Designing a nanobody against a FliN-like domain protein

The target is the flagellar motor switch protein FliN-like C-terminal domain-containing protein from Bacteroidota.

Target sequence: MSGSGGGEYVPPQRAKFDCETSQIITILSSIDLVVLKKLSVENILEIEIGKNEALIVLNADGEIIGSIVHPSTADIIECIKIGNHYEAEIIEINYPACKVKIKRS

Starting nanobody, numbered sequentially along the chain: EVQLVESGGGLVQPGGSLRLSCAASGFDFDLRYMSWVRQAPGKGLEWVATINPYTGSTDYVDSVKGRFTISRDNAKKSLYLQMNSLRAEDTAVYYCARSRYRGTVLLYRGQGTLVTVSS

Modelled complex:
């Protein structure tokens, strides 16, 4: 959306992903529905780089719940590579969909 | 399933050297940040060194910079700490850890290996 309301003001460009402060809300991709049935809203999941540079989401037992496919996926991967760590909090389950909030942990 | 087994500790005189080893299994070692942490008698955990698996860069607590070198061998799934110019203050149980970057928040750690620096 352009800032067409006034020629003297240009709205800020979409903010670049900040490793320390950016948060993302997304629906998990490639969900393992058996693992999902064990989970509840407010559960905290780990985010790691898996094989082939996929962003994978795991429970405490190391079971993969699904993956993150998002415009910011590459940014999160680069942030992990330089020393950041991220977690995914389940904020909504509308079976078979699972919505998470991703933030630096 | 996840195992981290430290070895190479022992008694050494000040100024001496030791090389600690850590054998890892049960996880994707090549993709994980690994650290050494230590606990001196009666003290809390202190972070010592971390190696970034993606860039190979290393980072150290100031008190060991220039004396200790962390390294890894992905083919052997092993983490190492070369400790030179040892001081009495380095006396501690040393733990290999699967960790976040820098710090003592550990995802897993081994049982530790004791290093005693004493004349």
């Amino acid at each position: 959306m352009s800032g067409s309301g006034g020629g003297e003001y240009v709205p800020p460009q979409r903010a670049k992903f900040d490793c320390e402060t950016s948060q993302i809300i997304t629906i998990l991709s490639s969900i393992d529905l058996v693992v999902l049935k064990k989970l509840s809203v407010e559960n905290i999941l780990e985010i790691e780089i898996g094989k082939n540079e996929a962003l994978i989401v795991l429970n405490a037992d190391g079971e993969i719940i699904g993956s993150i496919v998002h415009p910011s996926t590459a940014d999160i991967i680069e942030c992990i590579k330089i020393g950041n760590h991220y977690e995914a909090e389940i904020i909504e389950i509308n079976y078979p969909a699972c919505k998470v909030k991703i933030k630096r942990s | 399933e996840v195992q981290l087994v430290e070895s190479g500790g022992g008694l050494v005189q000040p100024g001496g050297s030791l090389r600690l080893s850590c054998a890892a299994s049960g996880f994707d070692f090549d993709l994980r940040y690994m650290s050494w942490v230590r606990q001196a008698p009666g003290k809390g955990l202190e972070w010592v060194a971390t190696i970034n698996p993606y860039t190979g860069s290393t980072d150290y607590v100031d008190s060991v910079k220039g004396r200790f070198t962390i390294s890894r061998d992905n083919a052997k799934k092993s983490l190492y700490l070369q400790m030179n110019s040892l001081r009495a203050e380095d006396t501690a149980v040393y733990y290999c850890a699967r960790s976040r970057y820098r710090g003592t928040v550990l995802l897993y750690r081994g049982q530790g290996t004791l290093v005693t620096v004493s004349s």

Every structure and binding effect here is a computer prediction rather than a measurement.

Step 1. We begin with the binder mutations R32H, T55R and R100L, which come out behind our first template, the starting nanobody. In that template, R32 in CDR1 forms a salt bridge with target E48, and R100 in CDR3 forms one with target E46. The variant cannot be placed reliably, plausibly because both acids lose an arginine partner.

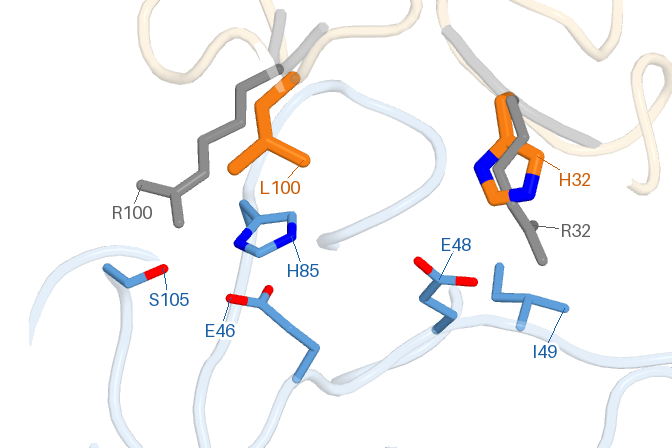
R100L and R32H overlaid on the template pose near target E46, E48 and H85, with old side chains gray, new ones orange and target residues blue. In every panel, a dashed line is a polar contact in that particular model; the text follows the consensus of the predictions, so the two can differ.

Step 2. Y33R, T55N and Y101W together are computed to be unfavorable. The template's Y33 hydrogen-bonds to the target backbone at I80 and G83, while its T55 and Y101 only graze the surface. Losing those bonds may be why no clear binding mode emerges.

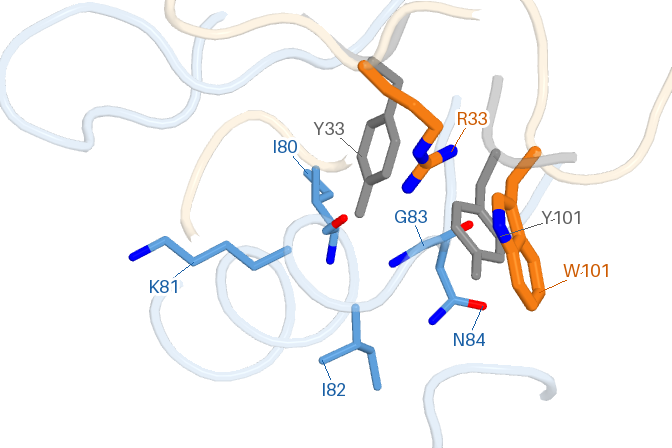
Y33R and Y101W overlaid on the template pose near target I80, K81 and G83.

Step 3. With Y54F, S99T and Y101R, the design falls behind in the prediction. Binder Y54, in CDR2, rests against target I49 and K81, and phenylalanine would preserve its ring. The other two positions have little or no contact, so the old interface does not explain why the placement becomes uncertain.

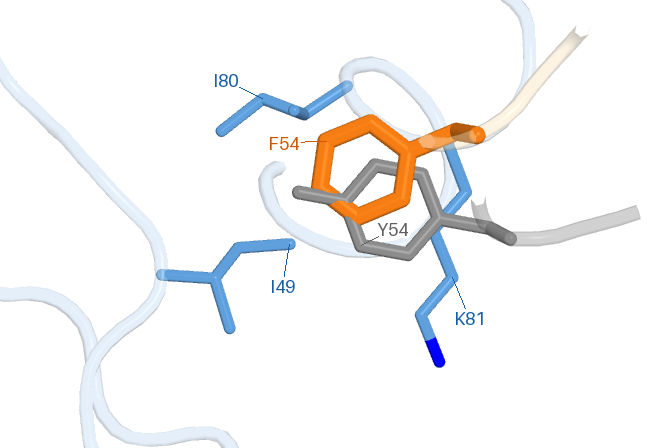
Y54F beside target I49, I80 and K81.

Step 4. Pairing Y54F with V105T comes out ahead and gives us a new template. Binder F54 still lies against target I49 and K81, so that contact needs no hydroxyl, and binder T105 now brushes target E46. Either mutation could supply the gain.

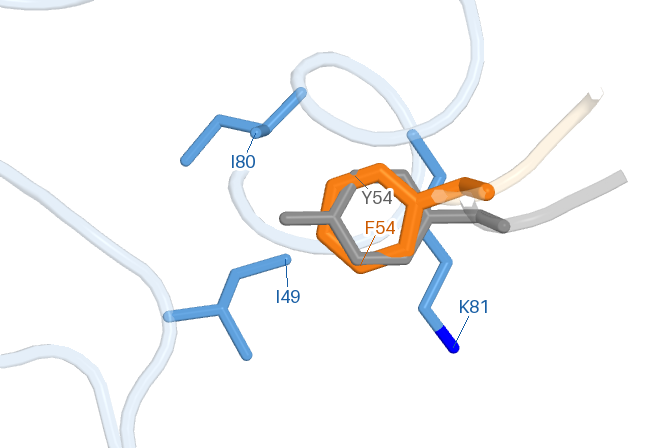
Y54F with target I49, I80 and K81.

Step 5. Y33E alone is computed to be unfavorable, and its placement is unreliable. Glutamate is shorter than tyrosine and, when charged, cannot donate a hydrogen bond to a backbone carbonyl. This template probably depends on the link from its Y33 to the target backbone around I80.

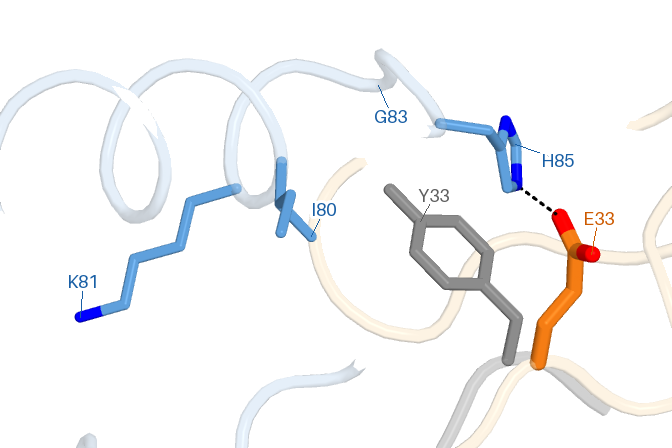
Y33E near target I80, K81, G83 and H85.

Step 6. The CDR3 mutations R100M, Y101R and T104N are computed to be favorable, and all enter the template. Binder position 100 gives up salt bridges with target E46 and E87, and its methionine lies against E46 instead. Next door, the new R101 takes over the E46 salt bridge, rests on target H85 and hydrogen-bonds to target H85 and S105. Binder N104 makes no lasting contact. The pose shifts too: binder F54 reaches target I80, while binder Y33 loses its bond there. Moving the positive charge along by one residue seems to suit this surface.

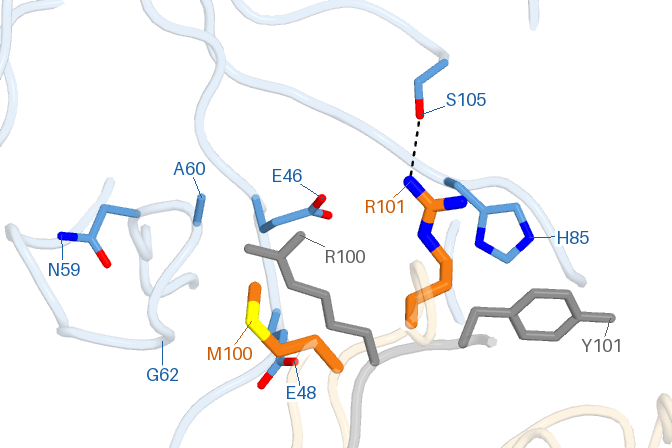
R100M and Y101R near target E46, H85 and S105, with the earlier binder overlaid on the variant's pose.

Step 7. Y33N, T55V, R98Y and R101A leave the design far behind in the prediction, without a dependable pose. The template's R98 pairs with target E48, and its R101 engages target E46 and H85. Stripping both charges away from an acidic strand is the likeliest cause, though neither loss is tested alone.

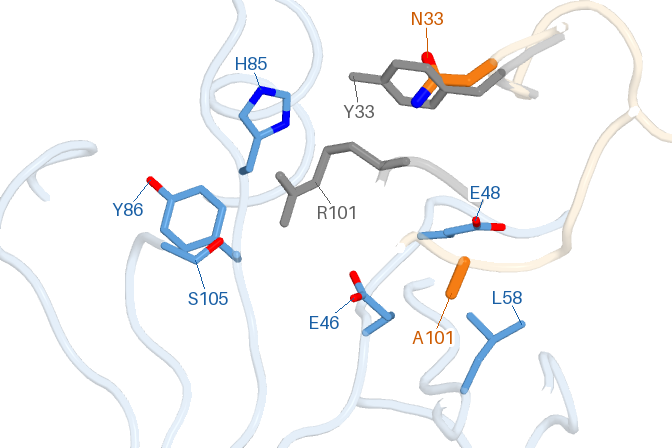
R101A and Y33N overlaid on the template pose near target E46, E48 and H85.

Step 8. The combination D28W, R32F, Y33L and R98H is computed to be strongly unfavorable. In the template, R32 and R98 both form salt bridges with target E48, and R32 also bonds to the backbone of target I49. Phenylalanine and a mostly neutral histidine are poor substitutes, which may explain why no convincing complex appears.

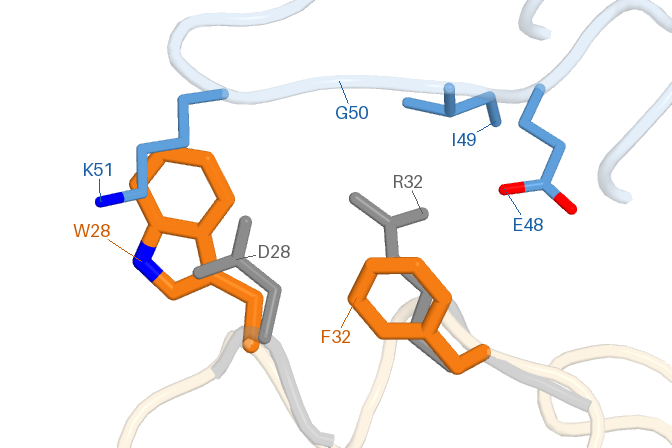
R32F and D28W overlaid on the template pose near target E48, I49, G50 and K51.

Step 9. D28G by itself comes out far behind. Binder D28 lies against target K51, its salt-bridge partner in the starting design, and with glycine there the binder has no reliable placement. Glycine removes an acid beside a lysine and may also loosen CDR1.

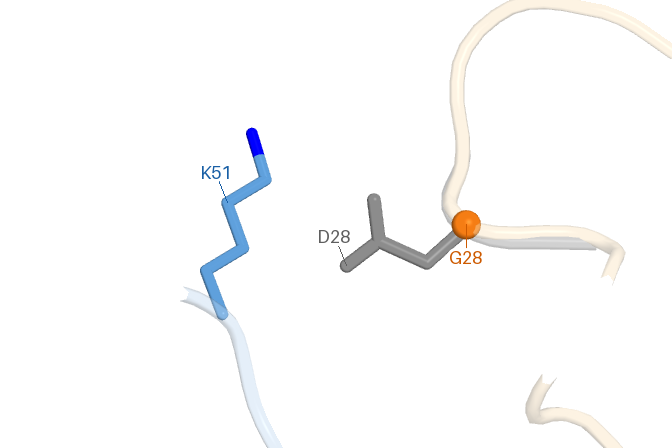
D28G overlaid on the template pose beside target K51.

Step 10. Y33E, applied to the current template, comes out ahead and is carried forward. Both tyrosine and glutamate only skim target H85, and the contact changes lie in CDR3. Binder R101 and R102 trade their salt bridges with target E46 for hydrogen bonds from their own backbones. R102 also gains contact with target I44, while R101 loses target S105. Unlike in step 5, the tyrosine has no bond to the target backbone left to lose, which may be why the same mutation now has the opposite effect.

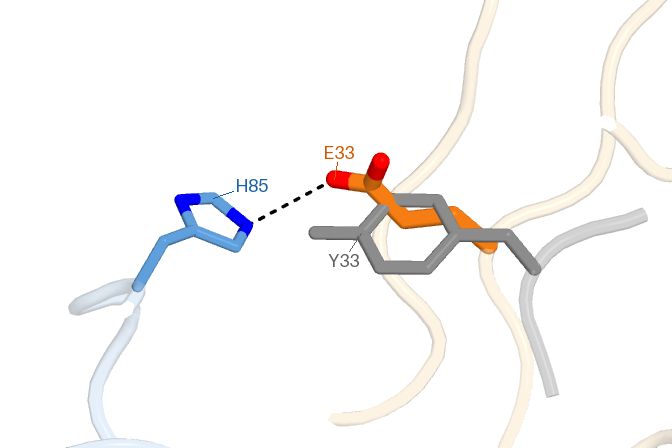
Y33E beside target H85.

Step 11. D30E, S57A and R102L come out about level in the prediction, so the template stays. Binder L102 keeps the backbone bond to target E46 and extends its packing from target I44 and E46 to L45 and A60. The other two positions make no sustained contact. In this combination, broader packing brings no net gain.

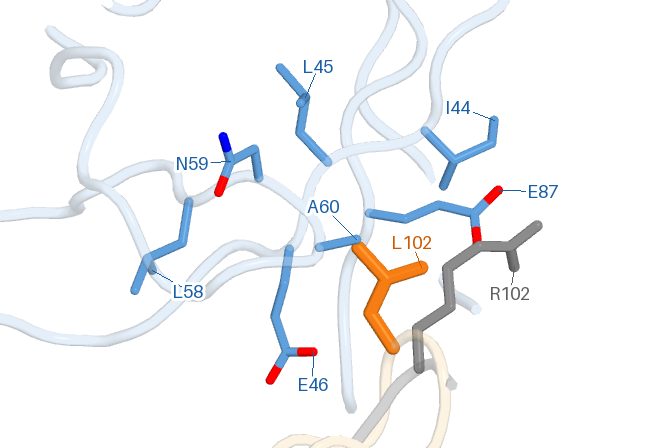
R102L among target I44, L45, E46 and A60.

Step 12. R102P is computed to be highly unfavorable, and the pose becomes uncertain. Arginine and leucine at this binder position both make a backbone hydrogen bond to target E46. Proline has no amide hydrogen and restricts the loop's shape, so the backbone probably matters more here than the charge.

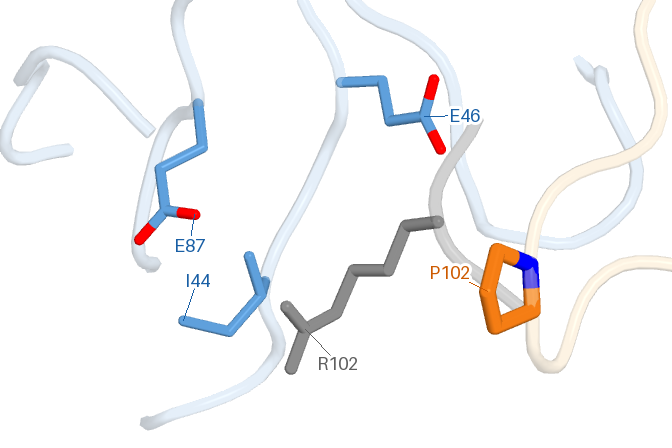
R102P overlaid on the template pose near target I44, E46 and E87.

Step 13. With D28Y and E33D, the design lands far behind in the prediction. Binder Y28 still meets target K51, binder D33 still skims target H85, and binder L31 even gains packing against target G50. These contacts do not explain the drop, although losing the acid at position 28 would fit step 9.

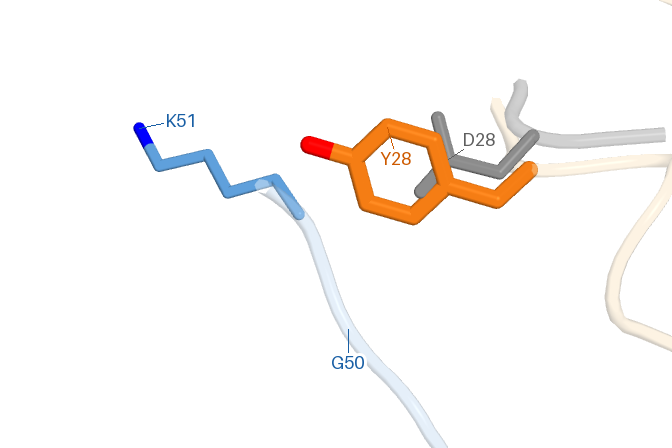
D28Y beside target G50 and K51.

Step 14. L31Y with R101E is computed to be strongly unfavorable, yielding no trustworthy pose. The template's L31 lightly touches target I49 and G50, while its R101 holds target H85 and bonds through its backbone to target E46. A glutamate there could repel E46, though the bulkier residue in CDR1 may contribute as well.

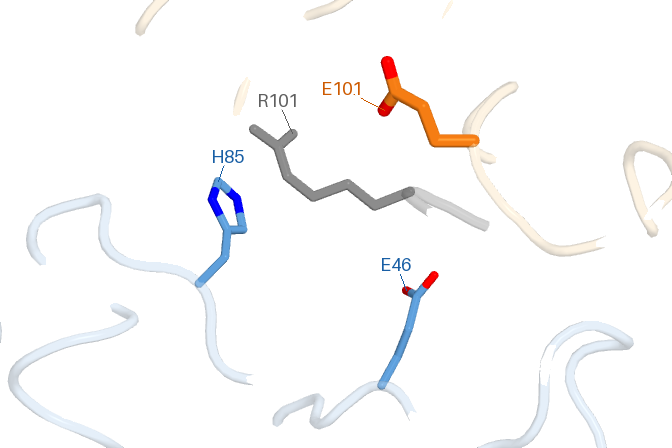
R101E overlaid on the template pose near target E46 and H85.

Step 15. N52E, G56L, M100R and L106I together come out far behind. The restored binder R100 lies against target E46 without recovering its salt bridge, and neighboring R101 loses its hold on target E46 and H85. The other mutated positions have little or no contact before or after. Disturbing R101 plausibly accounts for the loss, but we cannot assign it to one mutation.

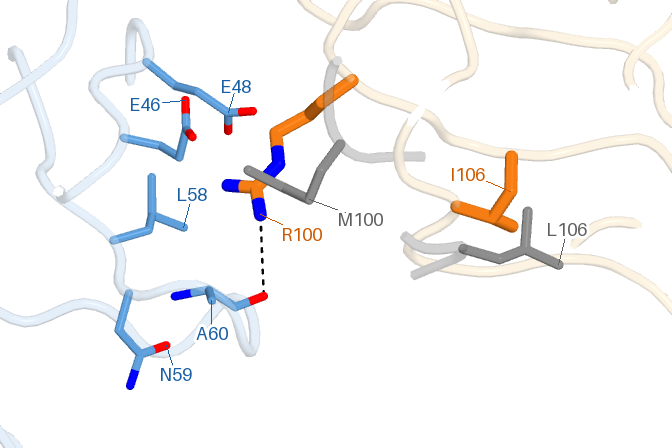
M100R and L106I with target E46, E48, L58 and A60, with the earlier binder overlaid on the variant's pose.

Step 16. For F54Y, T105G and L107R, the computed effect is very unfavorable, and no clear pose remains. All three positions touch the target in the template: F54 sits against target I49, I80 and K81, T105 bonds to the backbone of target A60, and L107 covers target G62. Removing that bond while making two nonpolar side chains more polar could weaken several sites at once.

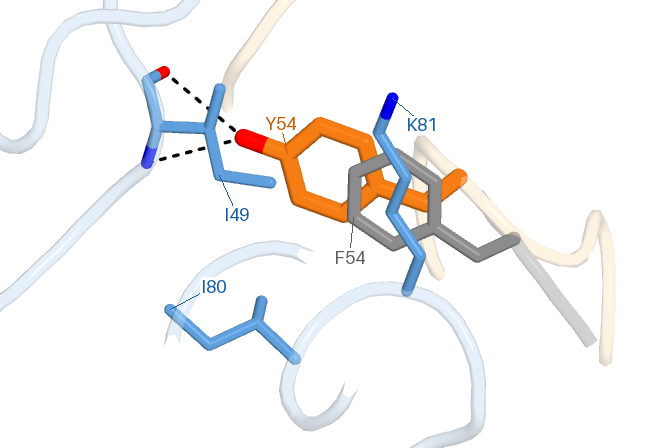
F54Y beside target I49, I80 and K81.

Step 17. D30E, S99T, R102L and L106V come out ahead and join the template. Binder L102 again spreads over target I44, L45, E46 and A60 with its backbone bond intact, and binder M100 gains packing against target L58 and A60. Binder E30, T99 and V106 make no stable contact. Since D30E and R102L also appear in the level result of step 11, the difference may lie in T99 or V106 shaping CDR3, or in keeping binder S57.

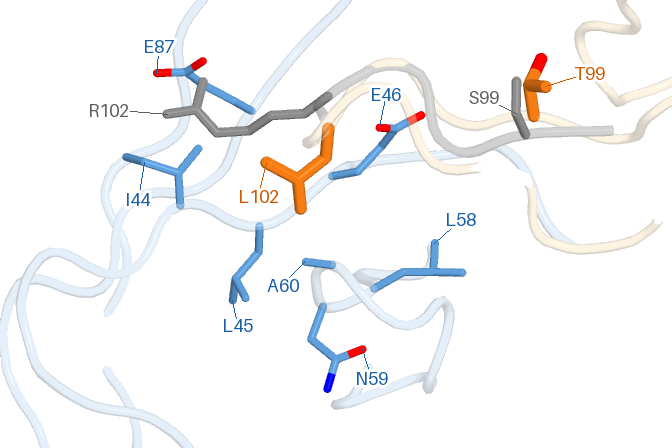
R102L and S99T with target I44, L45, E46, L58 and A60.

The best design combines the mutations of steps 4, 6, 10 and 17, and it comes out far ahead of the start, with a confidently predicted interface.

Final sequence: EVQLVESGGGLVQPGGSLRLSCAASGFDFELREMSWVRQAPGKGLEWVATINPFTGSTDYVDSVKGRFTISRDNAKKSLYLQMNSLRAEDTAVYYCARTMRLGNTVLYRGQGTLVTVSS

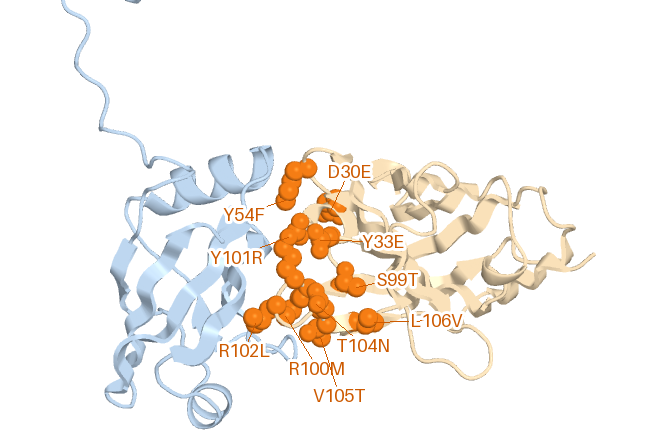
The whole final complex, with the target pale blue, the binder pale orange and side chains that differ from the start as orange spheres.

Against this target, the predictions favor well-placed arginines flanked by nonpolar packing. Binder R32 and R98 pair with target E48, and binder R101 engages target H85. The binder backbone at 101 and 102 hydrogen-bonds to target E46. Around those bonds, the binder's nonpolar M100, L102 and L107 cover target I44, L45, L58, A60 and G62. Elsewhere, binder L31 meets target I49 and G50, the aromatic ring of binder F54 spans target I49, I80 and K81, and binder T55 touches target I82. Aspartate is preferred at binder position 28, beside target K51.

The predictions argue most directly against glycine at binder position 28 and proline at 102. From grouped mutations, they also disfavor removing the arginines facing target E48, or removing or reversing the charge of binder R101. At binder position 33 the preference appears to depend on the pose: they favor keeping tyrosine while it bonds to the target backbone, and glutamate once that bond is gone.